Editing a minibinder against Xenopus DPCD

The starting design is a helical minibinder of 75 residues, set against the strands and neighbouring loops of protein DPCD from Xenopus tropicalis.

Starting design: QLTAARRMAHVRPMFLPDEQEQQLQQQEGGLSDEEQVEEMAKLLSPSSFKLFQKLLRRFQREEEEQQEEERRRQQ

Target: MALPSWLESLKAAQKTCILQDGRRKVHYLFSDGKEMAEEYDAKSHELLVRKWRQKSALGAYGQWQIEVGDPPLPVAGTIQSDFLKESSSNPTFTRKDTKSSFQWRIRNLPYAKEVYSVTVDKKDRCCIIRTTNKKYYKKFSIPDLDRCQLDLNENALSFAHANNTLIVTYQKPKEILSLEEELQRELKSLKTTNEGDVECKTQ

All structures and binding effects here come from computed complexes, not from measurements.

Helix 1 lies across the strands, with M14 resting among target I18, K25, V26 and H27, and V11 against target T16 and H27. From helix 2, D18 and E21 form salt bridges with target K51 and R53, respectively. Helix 4 brings L51, L55 and F59 to the surface, while K54 and R58 hydrogen-bond to the target loop running from K191 to D197. Throughout, residues belong to the binder unless marked as the target's.

Round 1 makes M14Y, Q25L, R58E and E62K, and predicted binding is greatly reduced. The binder can no longer be placed reliably. The edits disturb M14's seat on the strands, Q25's hydrogen bond to target R53 and R58's hold on the loop all at once, so none can be singled out.

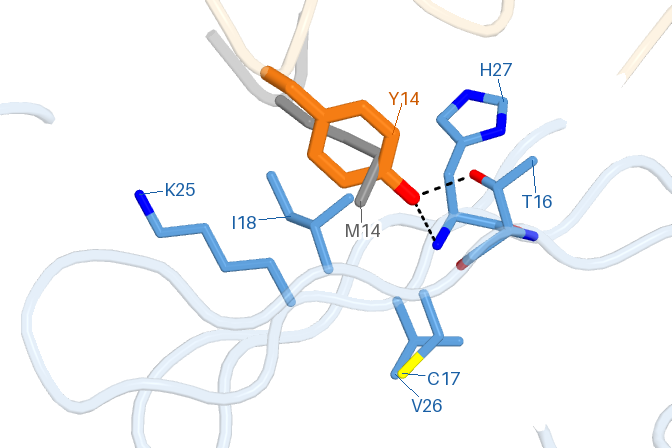
M14Y near target I18, K25 and H27, with the old side chain gray, the new one orange and target residues blue. Each close-up shows one of several predicted models, with close polar atoms joined by dashes; the text counts only contacts that most of the models share.

With A9L and K50R in round 2, computed binding goes down. A9 only grazed target R53, and neither new side chain keeps a contact. The effect seems indirect: H10 loses its backbone hydrogen bond to target H27, and D18 switches its salt bridge from target K51 to target R53.

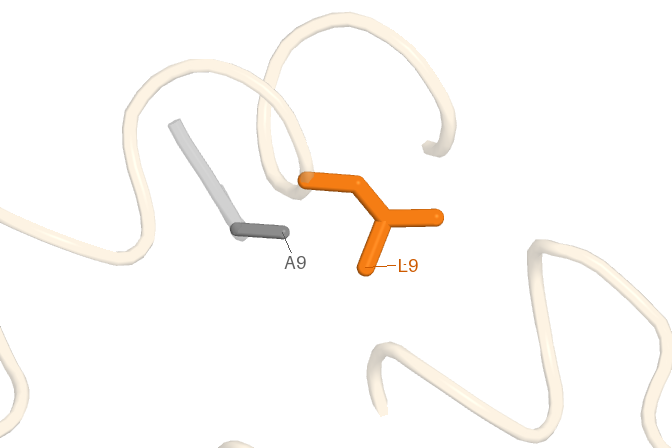
A9L, with no target residue near enough to draw.

Round 3 pairs P13H with M14W, and predicted binding is probably reduced. Histidine lies against target W64 as proline did, and tryptophan adds target T16 to methionine's contacts. Losses elsewhere may outweigh that gain, including F15's contact with target I18 and S48's hydrogen bond to target Q20.

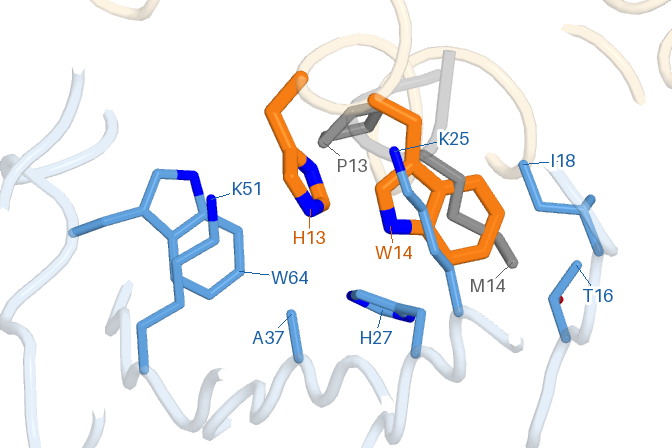
M14W and P13H with target T16, I18, H27 and W64.

M14S, F15V, D18Y and E28N follow in round 4, and computed binding goes down steeply. No dependable arrangement emerges. Shrinking the side chains that covered target I18 while removing the charge that paired with target K51 plausibly leaves too little to anchor the binder.

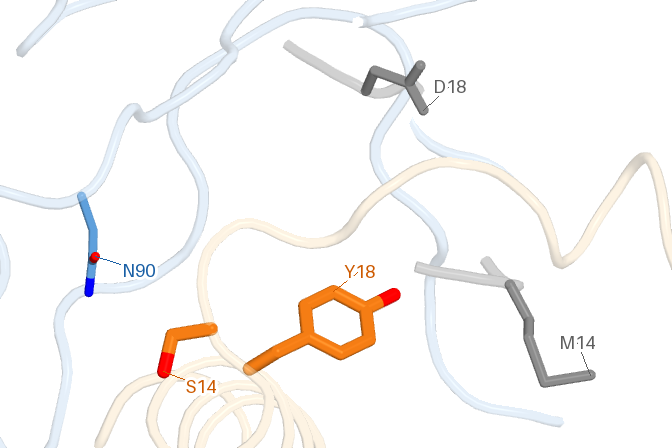
M14S and D18Y with target N90, the old binder laid onto the new pose.

In round 5, A9W, E28I, S47R and K54H leave predicted binding much reduced. W9 reaches target R53 and Y61, and R47 forms salt bridges with target E195 and E199. H54, however, merely leans on the loop where lysine hydrogen-bonded to the backbone of target N194, E195 and D197. New contacts need not make up for those given away.

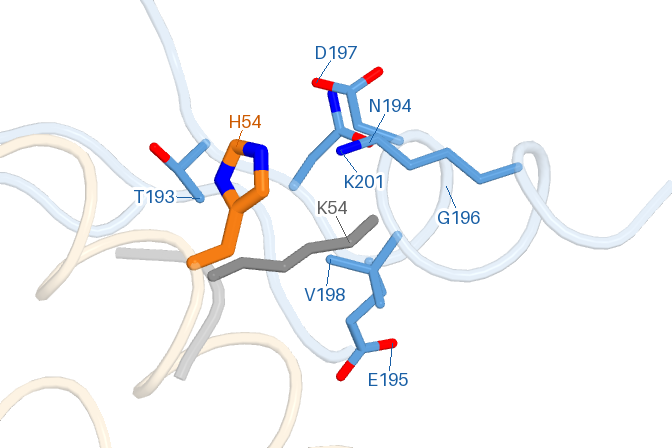
K54H beside target T193, N194, E195, D197 and V198.

Round 6 applies P13H and D18E, still to the starting design, and predicted binding is improved. H13 keeps the contact with target W64. Glutamate, a carbon longer than aspartate, trades the salt bridge to target K51 for a hydrogen bond to the backbone of target W64. That reach may suit the site, though neither edit is tested alone. Both are carried into the new running best.

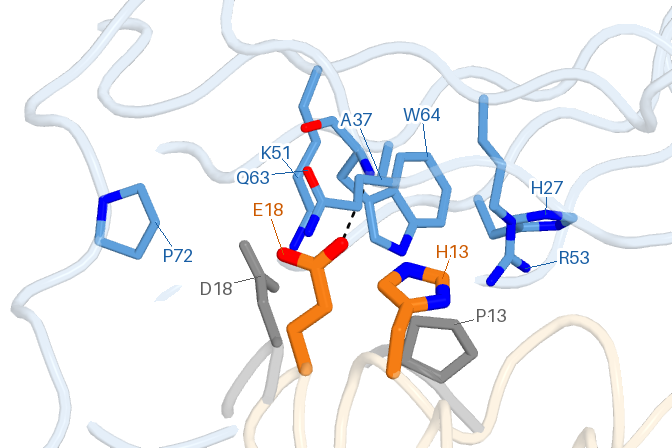
D18E and P13H near target K51, R53 and W64.

Round 7 tries H13Y, M14Y, E19F and K54H, and computed binding goes down sharply. The tyrosines make broad contact with the strands, Y14 hydrogen-bonding to their backbone, while F19 finds no partner. But the binder shifts, H10 loses its hydrogen bonds to target E35 and Y61, and position 54 loses those to target N194 and G196. The rings may fit locally at the expense of the overall seating.

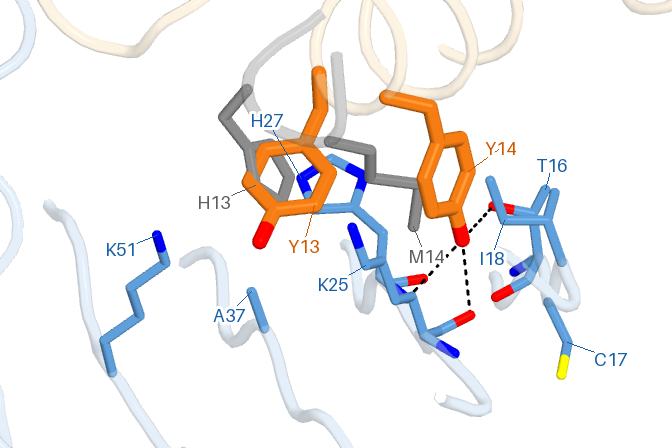
M14Y and H13Y among target T16, K25, H27 and A37.

After H10R, H13W, E18D and Q36F in round 8, predicted binding is reduced. W13 spreads across the strands, D18 pairs again with target K51, and F36 stays off the interface. R10 lacks histidine's hydrogen bonds to target E35 and Y61, and the bond from position 18 to target W64 is gone; either loss could contribute.

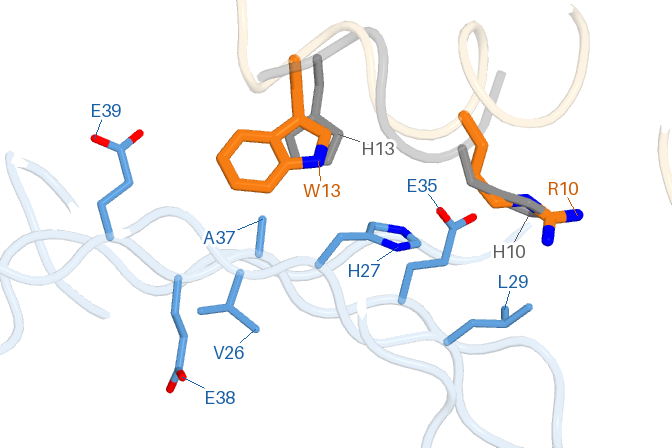
H13W and H10R near target H27, L29, E35 and A37.

Round 9 combines M14W with F59L, and predicted binding is severely reduced, leaving the binder's placement uncertain. Since W14 was compatible with a defined complex in round 3, suspicion falls on removing the F59 ring from target T16, or on the combination.

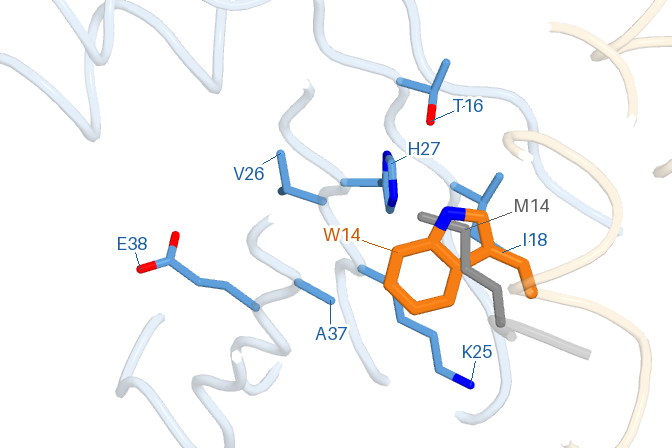
M14W beside target T16, I18, K25 and H27.

A9L, H10G, R12A and E18D make up round 10, and predicted binding is essentially unchanged. Glycine gives up histidine's side-chain contacts but hydrogen-bonds through its backbone to target H27 and R53, and D18 regains target K51. Positions 9 and 12 remain free. Gains and losses apparently balance, and the round 6 design stays the running best.

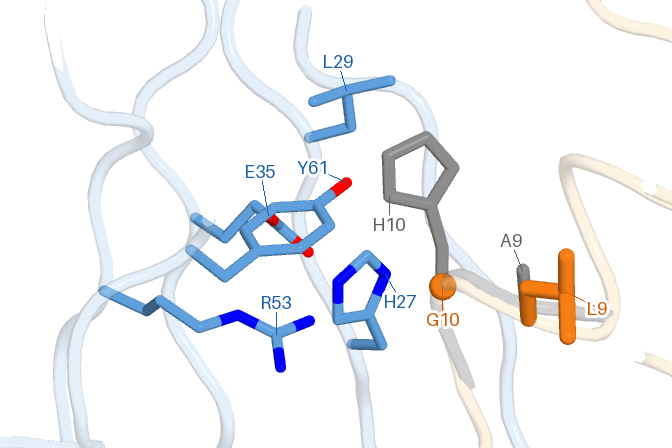
H10G and A9L with target H27, E35, R53 and Y61.

Round 11 makes just H10R and E18D, and computed binding goes down. R10 keeps a hydrogen bond to target Y61 but not to target E35, and D18 moves from target W64 to target L73. H13 also leaves target W64, and E21 loses its salt bridge. As E18D was tolerated in round 10, arginine looks the likelier cause, although the accompanying edits differ.

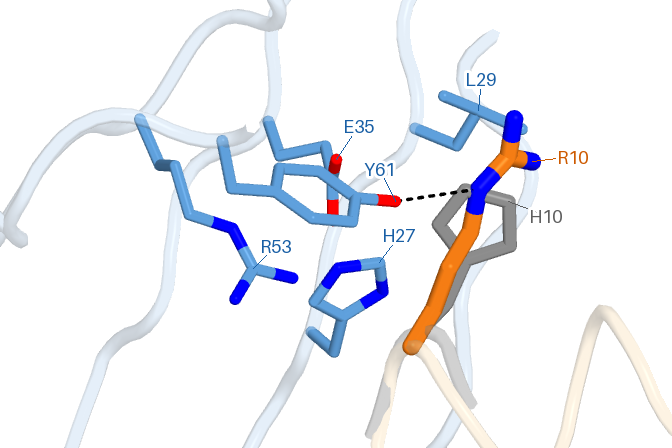
H10R near target L29, E35, R53 and Y61.

With R7Q and K54L in round 12, predicted binding is greatly reduced. Position 7 only skims the target before and after. Leucine touches target D197 and V198, but its side chain cannot replace lysine's hydrogen bonds to the backbone of target N194 and G196. This suggests that the loop favors a long hydrogen-bond donor here.

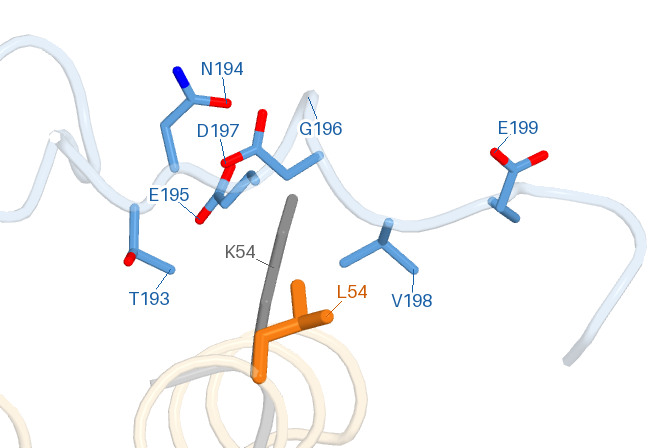
K54L beside target N194, G196, D197 and V198.

Round 13 introduces V11S and F59T, and computed binding goes down a long way, with no trustworthy placement of the binder. Both original side chains lay against target T16, and V11 also met target H27. Small polar replacements would be expected to cover that patch poorly.

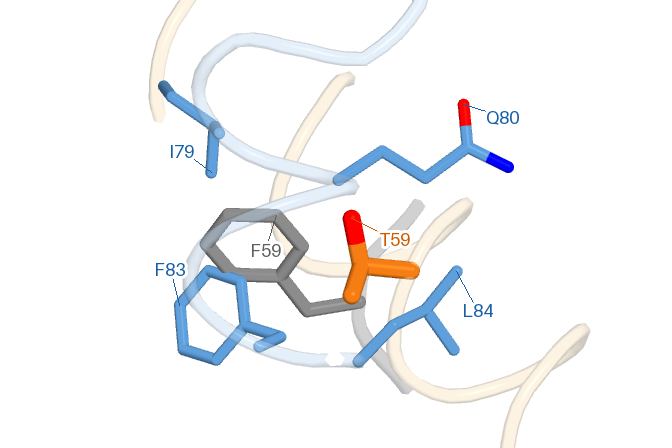
F59T with target I79, Q80, F83 and L84, the old binder laid onto the new pose.

H13D, E18F, E21Y and K54L come in round 14, and predicted binding is heavily reduced. The complex is too uncertain to read new contacts from. The edits alter the residues facing target W64, remove the charge paired with target R53 and take away the lysine at the loop, so the damage may be shared.

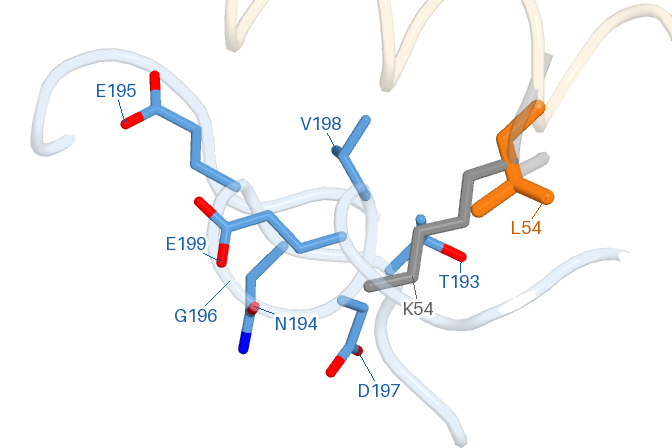
K54L and the target loop from T193 to E199.

In round 15, E18L, E21D, Q25W and K54L send computed binding down. D21 preserves the salt bridge to target R53, L18 rests on target Q63 and W64, and W25 lies against target R53 and Y61. The leucines forfeit their predecessors' hydrogen bonds to the target backbone. The added helix 2 contacts may be why the drop is milder than in round 12.

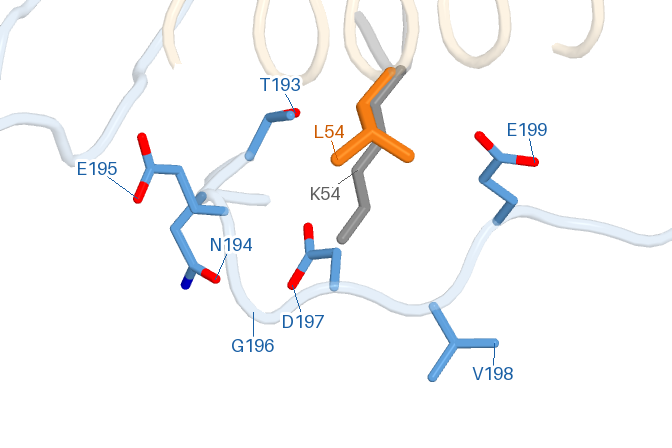
K54L near target N194, G196 and E199.

Round 16 brings H10G, E18D, E19Q and Q53R, and predicted binding is reduced. D18 pairs with target K51, Q19 hydrogen-bonds to the backbone of target L73, and the binder's new R53 stays free. Unlike in round 10, G10 makes no bond to target H27, and M14 slips off target K25, but the contacts do not clearly explain the different outcome.

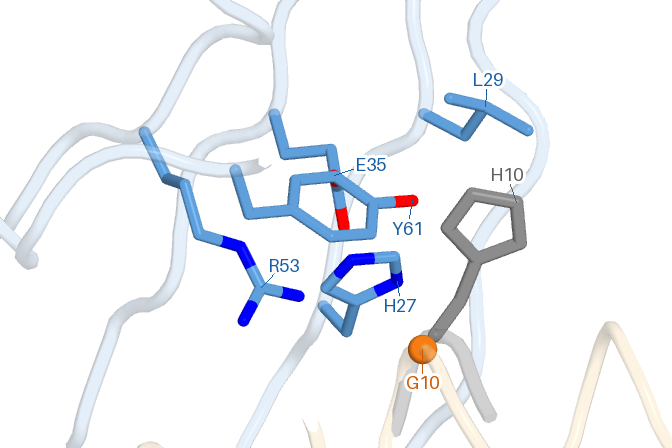
H10G with target H27, L29, E35, R53 and Y61.

Round 17 makes M14W, K42A, K50R and L56F, and computed binding goes up slightly. Of these, only W14 engages the target, keeping methionine's contacts and extending to target T16. Its broad ring may cover the strands better, but rounds 3 and 9 suggest that any benefit depends on the surrounding sequence. All four edits join the running best.

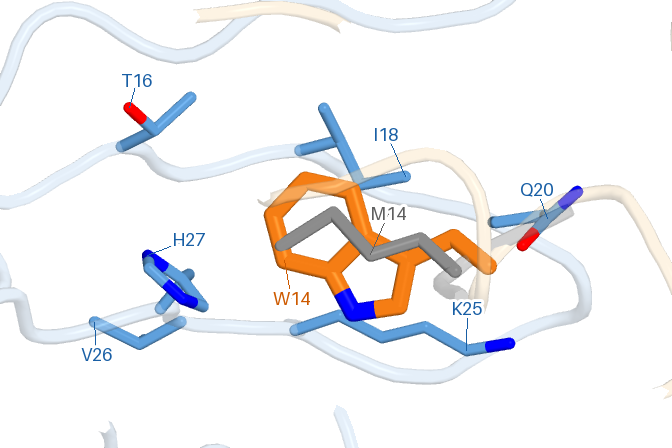
M14W among target T16, I18, Q20, K25, V26 and H27.

With R6Q, G29E, Q36R and M40F in round 18, predicted binding is slightly improved. None of these positions holds a lasting contact before or after. W14 gains a backbone hydrogen bond to target Q20, while V11 leaves target T16 and K54 leaves target T193. The gain is presumably indirect, and these edits too are carried forward.

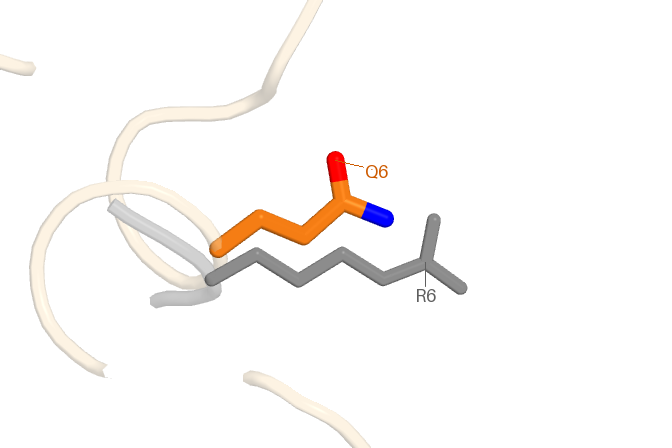
R6Q, with no target residue within drawing distance.

Round 19 applies H10G, W14M, R50K and R58Q, and computed binding goes down. Glycine drops histidine's hydrogen bonds to target E35 and Y61, and methionine gives up target T16 and Q20. Glutamine keeps the bond to target T193 but loses the one to the backbone of target K191, and position 50 remains free. Several modest losses may be adding up.

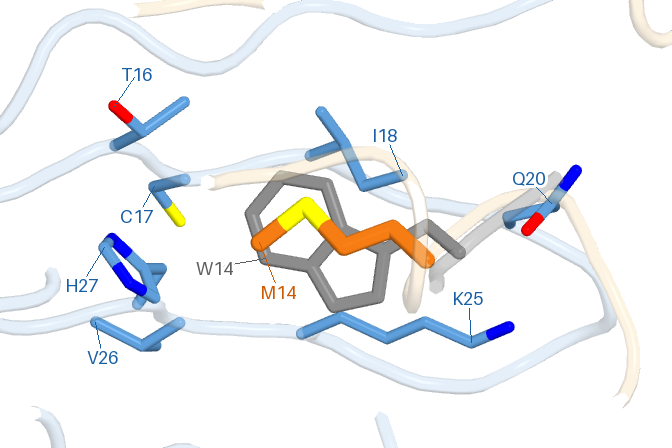
W14M beside target T16, I18, Q20 and H27.

The best design overall is the one from round 18, with predicted binding greatly improved over the start. It carries R6Q, P13H, M14W, D18E, G29E, Q36R, M40F, K42A, K50R and L56F, and its interface is predicted with confidence.

Final design: QLTAAQRMAHVRHWFLPEEQEQQLQQQEEGLSDEERVEEFAALLSPSSFRLFQKLFRRFQREEEEQQEEERRRQQ

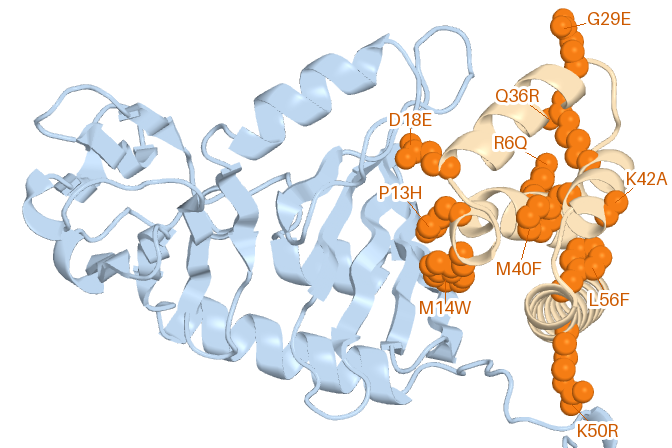
The whole final complex, with the target pale blue, the binder pale orange and side chains that differ from the start as orange spheres.

The predictions favor a binder that covers DPCD's strands with nonpolar side chains and holds its loop with long polar ones, though edits always came in groups, so each preference is an inference. On helix 1, position 14 wants a large hydrophobic residue, methionine or in a suitable background tryptophan, over target I18, K25, V26 and H27, with V11 alongside. Histidine suits position 10, where it hydrogen-bonds to target E35 and Y61, and position 13, against target W64. On helix 2, an acid at 21 pairs with target R53. Glutamate at 18 is favored together with H13, although it keeps no steady contact in the final complex. Helix 4 supplies hydrophobic L51 and L55, an aromatic F59 on target T16, and the donors K54 and R58 for the loop backbone.

The predictions argue most consistently against replacing K54 with leucine or histidine. They also disfavor designs with a smaller residue at 59, serine at 11 or 14, tyrosine at 14, or arginine at 10. Extra bulk and new contacts appear worthwhile only when the binder keeps its seat on the strands and its hydrogen bonds to the loop.